# Shaping a nanobody against a bacterial CENP-V/GFA domain protein

The starting design was a nanobody (VHH) of 114 residues, set against a bacterial protein containing a CENP-V/GFA domain. All complexes described here were modeled, and the binding outcomes drawn from them are predictions, not measurements.

Target sequence: MSAAEDQTARRTARCSCGGLTVTARGEPVQVNACSCLACQRMVGSAFSYTAFYSNDAVAIHGDHRSWREPREGGDGRWHERSFCPVCGSTVFVRLEYWPEMTGVSVGGFGDAAFPAPMGFYWTSSRHGWLETSGVEEHQAQ

Starting binder sequence: QVQLVESGGGLVQAEGSLRLSCLVSGDYSFIFELGWYRQAPGKQREFVARIFGNGLIEYADSVRGRFTISKDNSKKTLYLQMGSLQPEDTAVYYCRLVSEGDYWGQGTQVTVSS

In silico complex, binder last:
């Protein structure tokens, strides 16, 4: 498929100041929400909301800094978040065990019509007021 | 502990068909990807087909229209139906699960004779 043809959706996620952007072609291959405590701390909110794309479908522009959170137990399986060094917004994430994919922070798209998560993970630490009608729930891991 | 075991490989003549199976044992919380990859002698492992967690299916261009990936959740089994096989499809075929980790089977040999 030619990268020059615009026959699929294009969306751009950005940090608050606009200095870091990620443009994604087509539809995400997976959209997840997660309420594990690590995800809540990472986003500073009740859950993370991440859309995964193949690396060849995304283009990252602008400076960013990254931080790798080791998996529990220190086994070296990291999750990496990348954020704007000026305003602090996290815009994309990478997973050690899925190196061919990039996760994009859905909030960065600024699009209330963005597809709902396919699953809501780690609901055992979900805030009790969250309701997830129409989304498959997974209590742990 | 997640384990993947492939079966169904073998020797087949060109234009023939085979069905590969992959039994997934153990517990996993979610699927990012469940798929098939292959490695021919002297070549790097390459993508064949996969099912993403949202149900989308993707095929390598070289197998599109000839191969069909499917799964049976009740049997915890991933399938690859291979039709119109050509000698270039000769390879060891591997099953892969991406979940909490990146899990691979040990592979099953497919040999297509002319």
């Amino acid at each position: 498929m030619s990268a020059a043809e615009d026959q699929t959706a294009r969306r751009t996620a950005r940090c608050s100041c606009g200095g870091l952007t990620v443009t994604a072609r087509g539809e995400p291959v997976q959209v997840n929400a997660c309420s594990c405590l690590a995800c809540q701390r990472m986003v500073g909110s009740a859950f993370s909301y991440t859309a995964f794309y193949s690396n060849d479908a995304v283009a990252i522009h602008g400076d960013h800094r990254s931080w790798r959170e080791p998996r529990e137990g220190g086994d070296g399986r990291w999750h990496e978040r990348s954020f704007c060094p000026v305003c602090g917004s996290t815009v994309f994430v990478r997973l050690e065990y899925w190196p061919e994919m990039t996760g994009v922070s859905v909030g960065g798209f600024g699009d209330a019509a963005f597809p709902a998560p396919m699953g809501f993970y780690w609901t055992s630490s979900r805030h009790g007021w969250l309701e997830t009608s129409g989304v498959e729930e997974h209590q742990a891991q | 502990q997640v384990q993947l075991v492939e079966s169904g490989g073998g020797l087949v003549q060109a234009e023939g068909s085979l069905r590969l199976s992959c039994l997934v044992s153990g517990d996993y919380s979610f699927i990012f990807e469940l798929g098939w990859y292959r490695q021919a002698p002297g070549k790097q492992r390459e993508f064949v087909a996969r099912i993403f967690g949202n149900g989308l299916i993707e095929y390598a261009d070289s197998v599109r229209g000839r191969f069909t990936i499917s799964k049976d959740n009740s049997k915890k089994t991933l399938y690859l139906q291979m039709g119109s096989l050509q000698p270039e499809d000769t390879a060891v075929y591997y099953c892969r699960l991406v979940s909490e980790g990146d899990y691979w089977g040990q592979g099953t040999q497919v040999t297509v004779s002319s």

Residues are numbered sequentially along each chain, without an antibody numbering scheme. The binder's F32 (CDR1), F52 (CDR2) and V98 (CDR3) gathered around target W98, and binder E33 hydrogen-bonded to it. Binder R50 and R96 formed salt bridges with target E100, while binder G53 and N54 hydrogen-bonded along target P28 to Q30. Each candidate was made from the running best, initially this design, and compared with it.

## 1. F52→R and L56→R

With F52→R and L56→R in CDR2, predicted binding deteriorated sharply. Binder F52 had rested against target V29, W98 and M101, while L56 only grazed V29. The candidate could not be placed reliably on the target. Charged side chains probably suit this nonpolar patch poorly, though the two swaps cannot be judged separately.

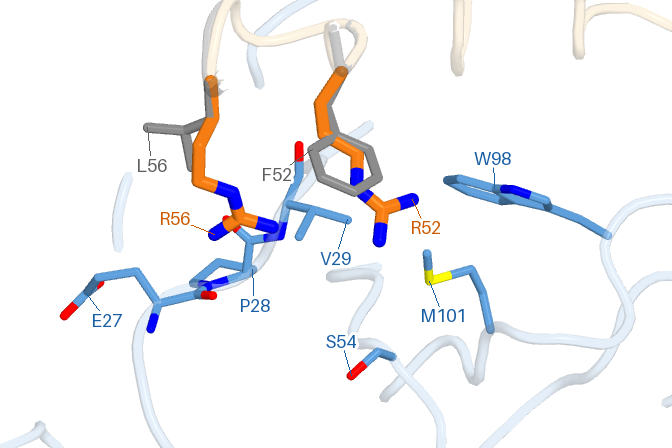
F52→R and L56→R laid onto the earlier pose near target V29, W98 and M101, with old side chains gray, new ones orange and target residues blue. Here and below, any dashes link polar atoms that lie close in one sampled model; the description keeps to bonds found in a majority of the models.

## 2. R96→I

Following R96→I in CDR3, the complex showed impaired predicted binding. The arginine had formed a salt bridge with target E100, which isoleucine cannot do, and no dependable pose emerged. The charge pair appears to matter even with binder R50 available to the same glutamate.

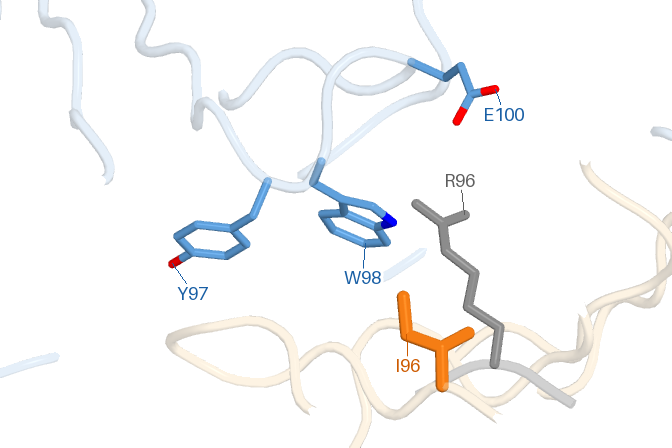
R96→I beside target Y97, W98 and E100.

## 3. F52→L

Carrying F52→L, the nanobody was predicted to bind more weakly than the running best, and its placement became uncertain. Leucine is hydrophobic but smaller than phenylalanine and lacks its flat face. Greasiness alone was apparently insufficient against target V29, W98 and M101.

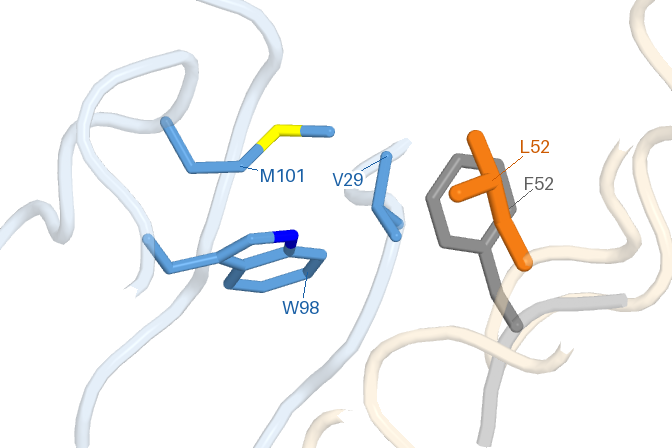
F52→L among target V29, W98 and M101.

## 4. E33→F and V98→L

For E33→F in CDR1 with V98→L in CDR3, predicted binding fell steeply. Binder E33 had hydrogen-bonded to target W98, and binder V98 had nestled against target Y97 and W98. No convincing arrangement remained. Lost hydrogen bonding or added bulk could each have contributed.

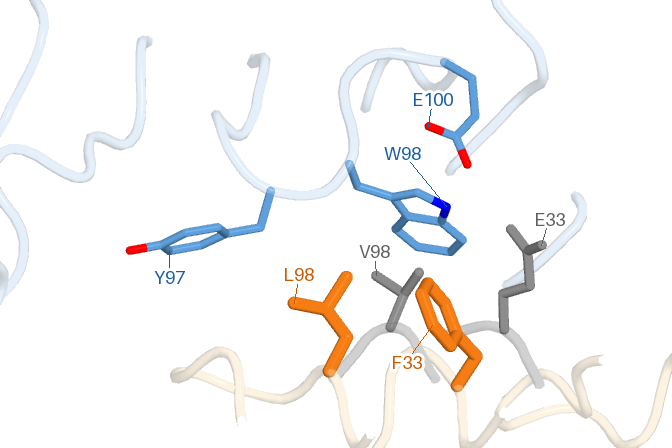
E33→F and V98→L near target Y97, W98 and E100.

## 5. G53→Y

After G53→Y in CDR2, the complex was computed to bind less well, with no settled pose. The glycine's backbone had hydrogen-bonded to target Q30. Tyrosine has the same backbone atoms, but its ring may have crowded the contact or disfavored a loop shape that glycine allowed.

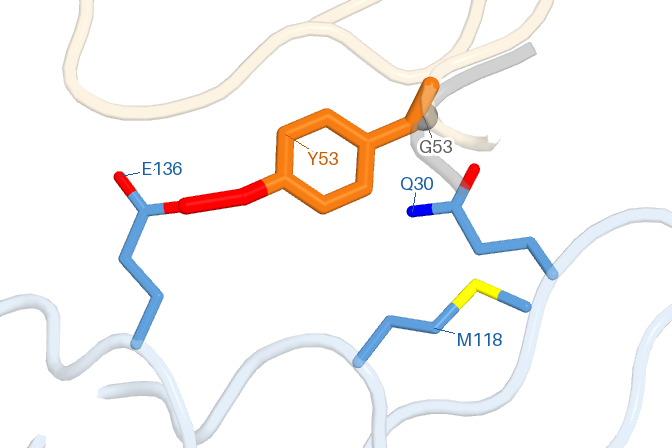
G53→Y near target Q30, M118 and E136.

## 6. F52→M and E100→W

Bearing F52→M in CDR2 and E100→W in CDR3, the candidate was probably a weaker binder, according to the prediction. Methionine replaced the ring against target V29, W98 and M101, and tryptophan added bulk where the binder's backbone had bonded to target R71. The resulting pose was unreliable, and neither swap can be singled out.

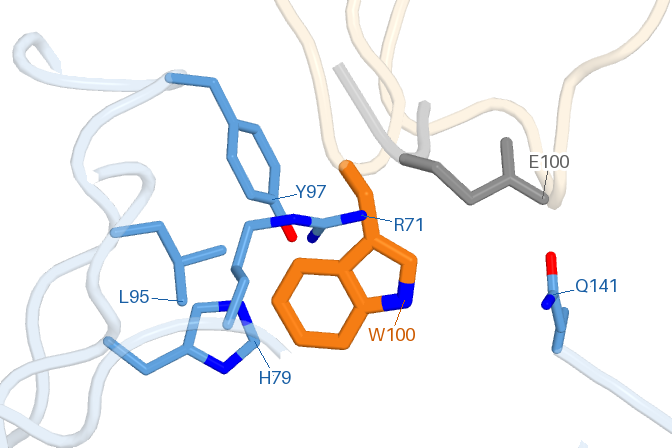
E100→W laid onto the earlier pose near target R71, Y97 and Q141.

## 7. F32→V and F52→Y

With F32→V in CDR1 and F52→Y in CDR2, predicted binding worsened greatly. Binder F32 had touched target Q30, F52, L95 and W98, and binder F52 had met W98 as well. The candidate found no clear seat. Valine may have left a gap, or the tyrosine hydroxyl may have fitted poorly in nonpolar surroundings.

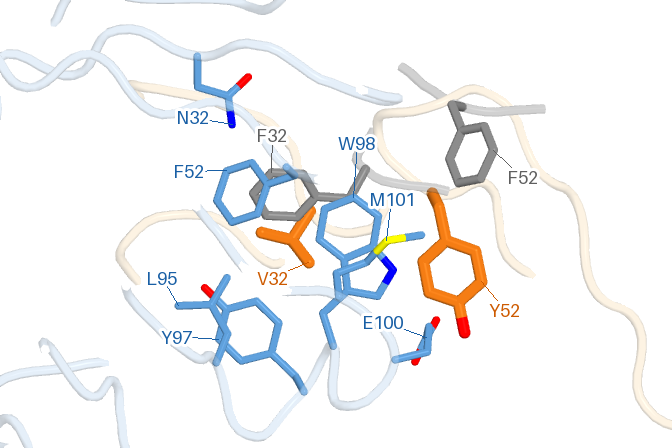
F32→V and F52→Y near target N32, L95, W98 and M101.

## 8. E33→F

Following E33→F alone, the complex showed severely impaired predicted binding and no trustworthy pose. This swap was thus sufficient for a loss like that of candidate 4, leaving V98→L unjudged. Although binder E33 lay near the like charge of target E100, removing that repulsion did not compensate, presumably, for the lost hydrogen bond to target W98 or the added bulk.

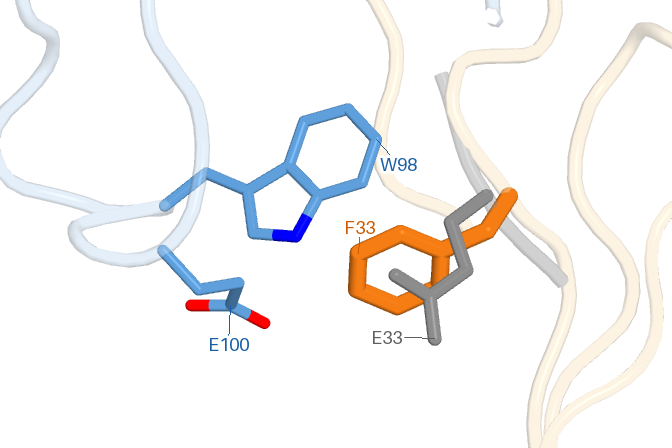
E33→F beside target W98 and E100.

## 9. G101→L and D102→E

Carrying G101→L and D102→E in CDR3, the nanobody was expected to bind more weakly. Binder G101 had only brushed target Y97, while D102 lay against it. The new position on the target was unresolved. Leucine may suit this largely polar edge badly, or glutamate may be too long.

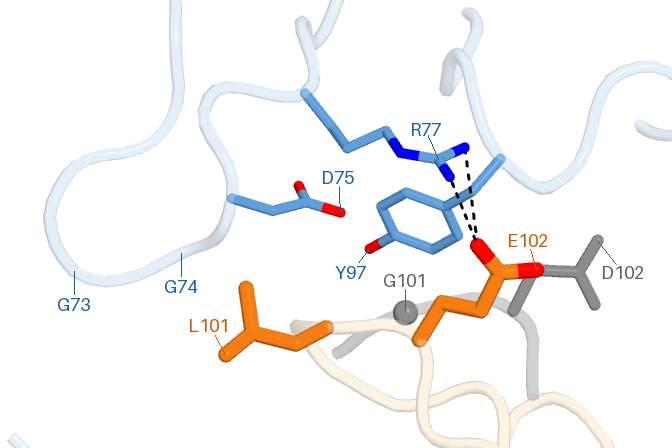
G101→L and D102→E near target D75, R77 and Y97.

## 10. D102→I

For D102→I, predicted binding declined, and the pose was again doubtful. The aspartate's contact with target Y97 does not by itself explain this, since isoleucine can also lie against a ring. The negative charge may have been useful with target R77 nearby.

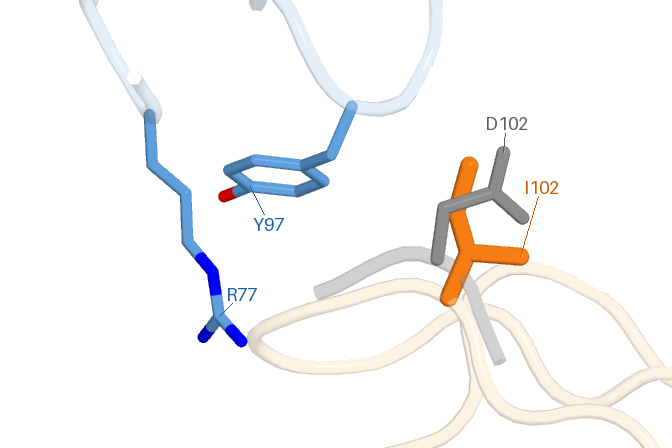
D102→I beside target R77 and Y97.

## 11. F30→D and I31→V

After F30→D and I31→V in CDR1, the complex showed poorer predicted binding. Binder F30 had leaned on target Y121, whereas I31 scarcely reached target Q30. No secure placement was found. Exchanging a ring for a charge was the larger chemical change, but neither swap was tested alone.

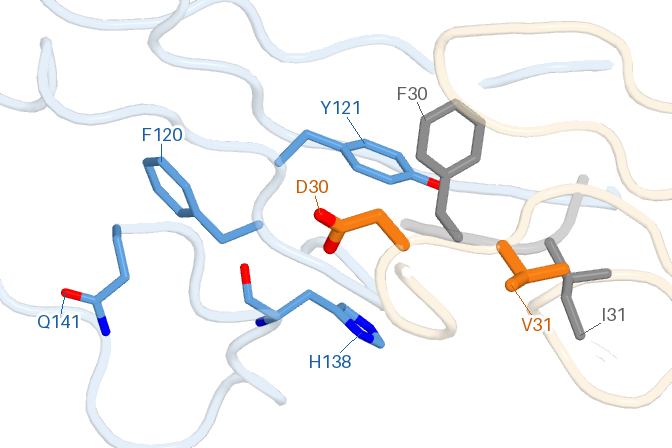
F30→D and I31→V near target F120, Y121 and H138.

## 12. F52→L and N54→F

Bearing F52→L and N54→F in CDR2, the candidate was modeled as a weaker binder, with an ill-defined pose. The asparagine had hydrogen-bonded to the backbone of target P28 and V29, which a phenylalanine side chain cannot do. Since F52→L was already unfavorable alone, this showed only that N54→F did not rescue it.

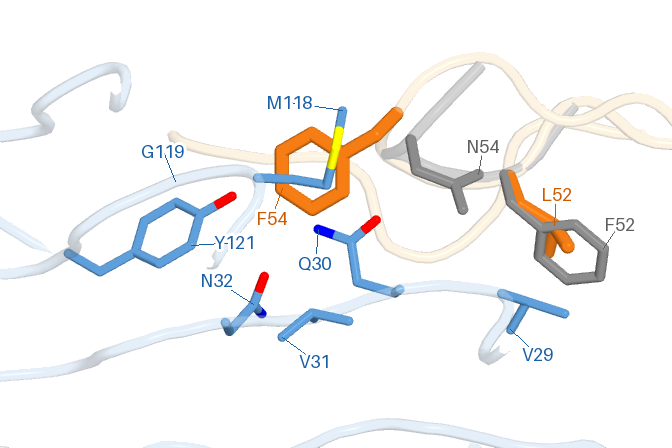
N54→F and F52→L laid onto the earlier pose near target V29, Q30 and M118.

## 13. F52→G

With F52→G, predicted binding dropped heavily, and no firm pose survived. Glycine left no side chain to cover target V29, W98 and M101. The loss exceeded that with leucine, suggesting that partial filling of this patch was worth more than none.

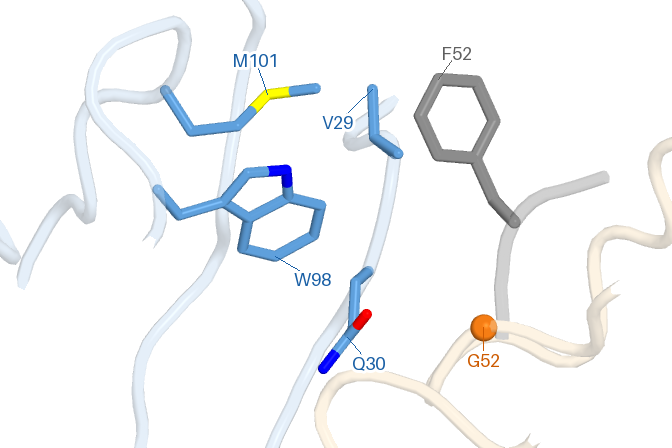
F52→G near target V29, Q30, W98 and M101.

## 14. E100→Y and G101→N

Following E100→Y and G101→N in CDR3, the complex showed improved predicted binding. Binder Y100 kept the backbone hydrogen bond to target R71, added one to target Y97, and lay against target R71, W122 and Q141. Binder N101 hydrogen-bonded to target D75 and R77, where glycine had offered almost nothing.

A ring with a polar tip and a small amide plausibly suit this mixed aromatic and charged surface, though the credit belongs to the pair. The earlier tryptophan and leucine at these positions came with other swaps, so they offer no clean comparison. Both swaps were carried forward in the new running best.

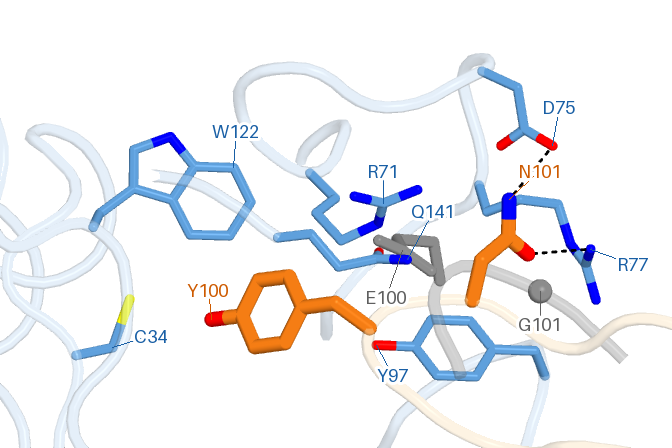
E100→Y and G101→N among target R71, D75, R77, Y97, W122 and Q141.

## 15. I31→L

Carrying I31→L in CDR1, the nanobody was predicted to be a weaker binder than the new running best. Isoleucine had skimmed target Q30, and leucine skimmed both Q30 and Y121. Such marginal contacts do not explain the loss.

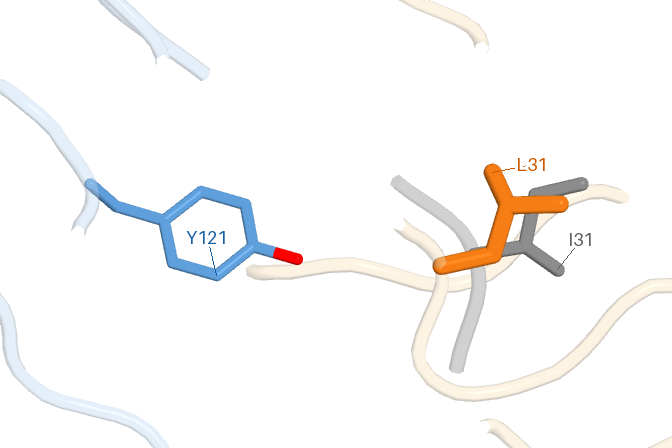
I31→L near target Y121.

## 16. F52→D

For F52→D, predicted binding deteriorated drastically, and the binder could no longer be positioned with confidence. Aspartate removed the ring and introduced a charge at the patch formed by target V29, W98 and M101. It probably lost nonpolar contact while being costly to strip of water.

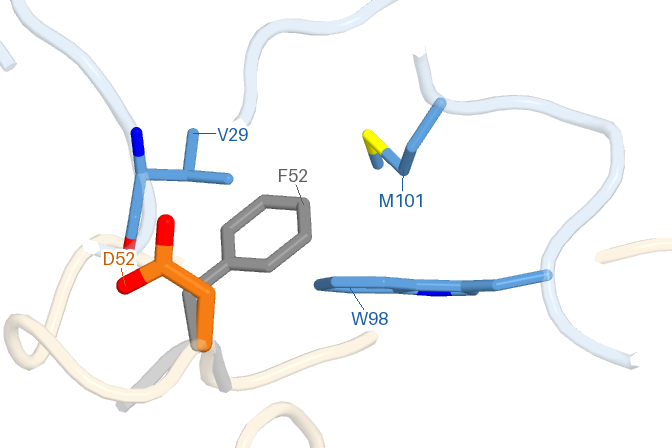
F52→D laid onto the earlier pose near target V29, W98 and M101.

## 17. F32→W

After F32→W in CDR1, the complex showed greatly improved predicted binding. In the running best, the phenylalanine had touched target Q30, N32 and W98. Tryptophan kept these contacts, reached target L95 and Y121, and hydrogen-bonded to Y121. The larger indole probably filled the site more completely while supplying a donor that phenylalanine lacks.

The surroundings shifted too. Binder F30 moved from target Y121 to Q30, binder R50 gained packing against target E100, and binder N101 bonded to the backbone of target G73. Packing was lost between binder E33 and target W98, and between binder N54 and target M118. The swap joined Y100 and N101 in the running best.

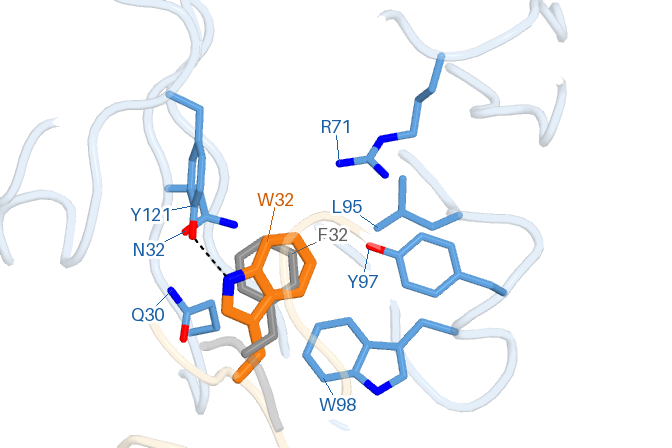
F32→W among target Q30, N32, L95, W98 and Y121.

## 18. I31→G

Bearing I31→G, the candidate was predicted to bind about as well as the running best. Either residue made only glancing contact with target Q30, although binder F30 lost its packing against target Q30 and M118. The isoleucine side chain seemed dispensable, even though leucine had fared worse. The swap was not retained.

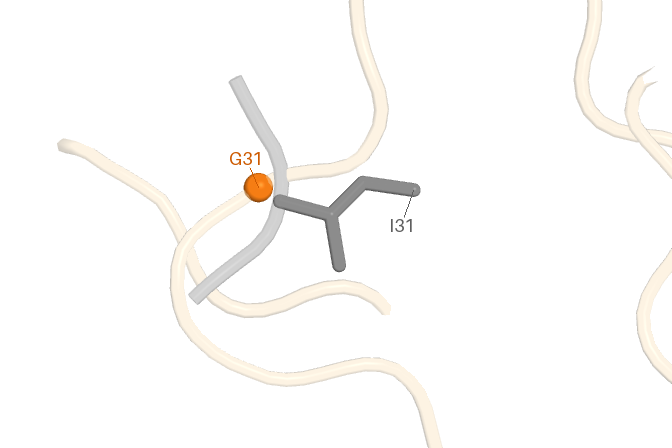
I31→G, with no target residue close enough to be drawn.

## The resulting design and what the target favors

The best design overall was candidate 17, carrying F32→W, E100→Y and G101→N. It had a confidently modeled interface and was predicted to bind far better than the start.

Final binder sequence: QVQLVESGGGLVQAEGSLRLSCLVSGDYSFIWELGWYRQAPGKQREFVARIFGNGLIEYADSVRGRFTISKDNSKKTLYLQMGSLQPEDTAVYYCRLVSYNDYWGQGTQVTVSS

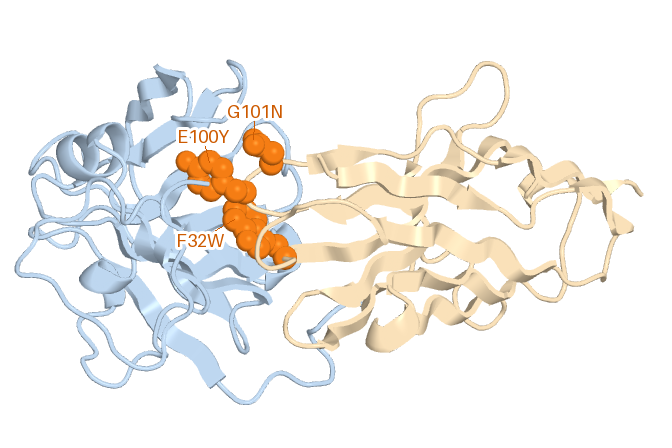
The whole final complex, with the target pale blue, the binder pale orange and side chains that differ from the start as orange spheres.

The predictions favor an aromatic core around target W98. At binder position 32 they prefer tryptophan, spanning target Q30, N32, L95, W98 and Y121. At binder position 52 they prefer phenylalanine against target V29, W98 and M101. Leucine, glycine and aspartate each lowered predicted binding there, while arginine, methionine and tyrosine appeared only in unfavorable pairs.

Around that core, they favor matched polar groups: binder E33 bonding to target W98, and binder R50 and R96 pairing with target E100. In CDR3 they favor Y100 against target R71, Y121, W122 and Q141, together with N101 bonding to target G73, R77 and Q141. Binder D102 completes that edge, forming a salt bridge with target R77 in the final model.

The predictions argue against hydrophobic replacements for binder E33, R96 or D102, against a bulky ring in place of G53, and against shrinking or charging F52. Binder position 31 offered no gain. Added size was favored where it came with both packing and hydrogen bonds to the target.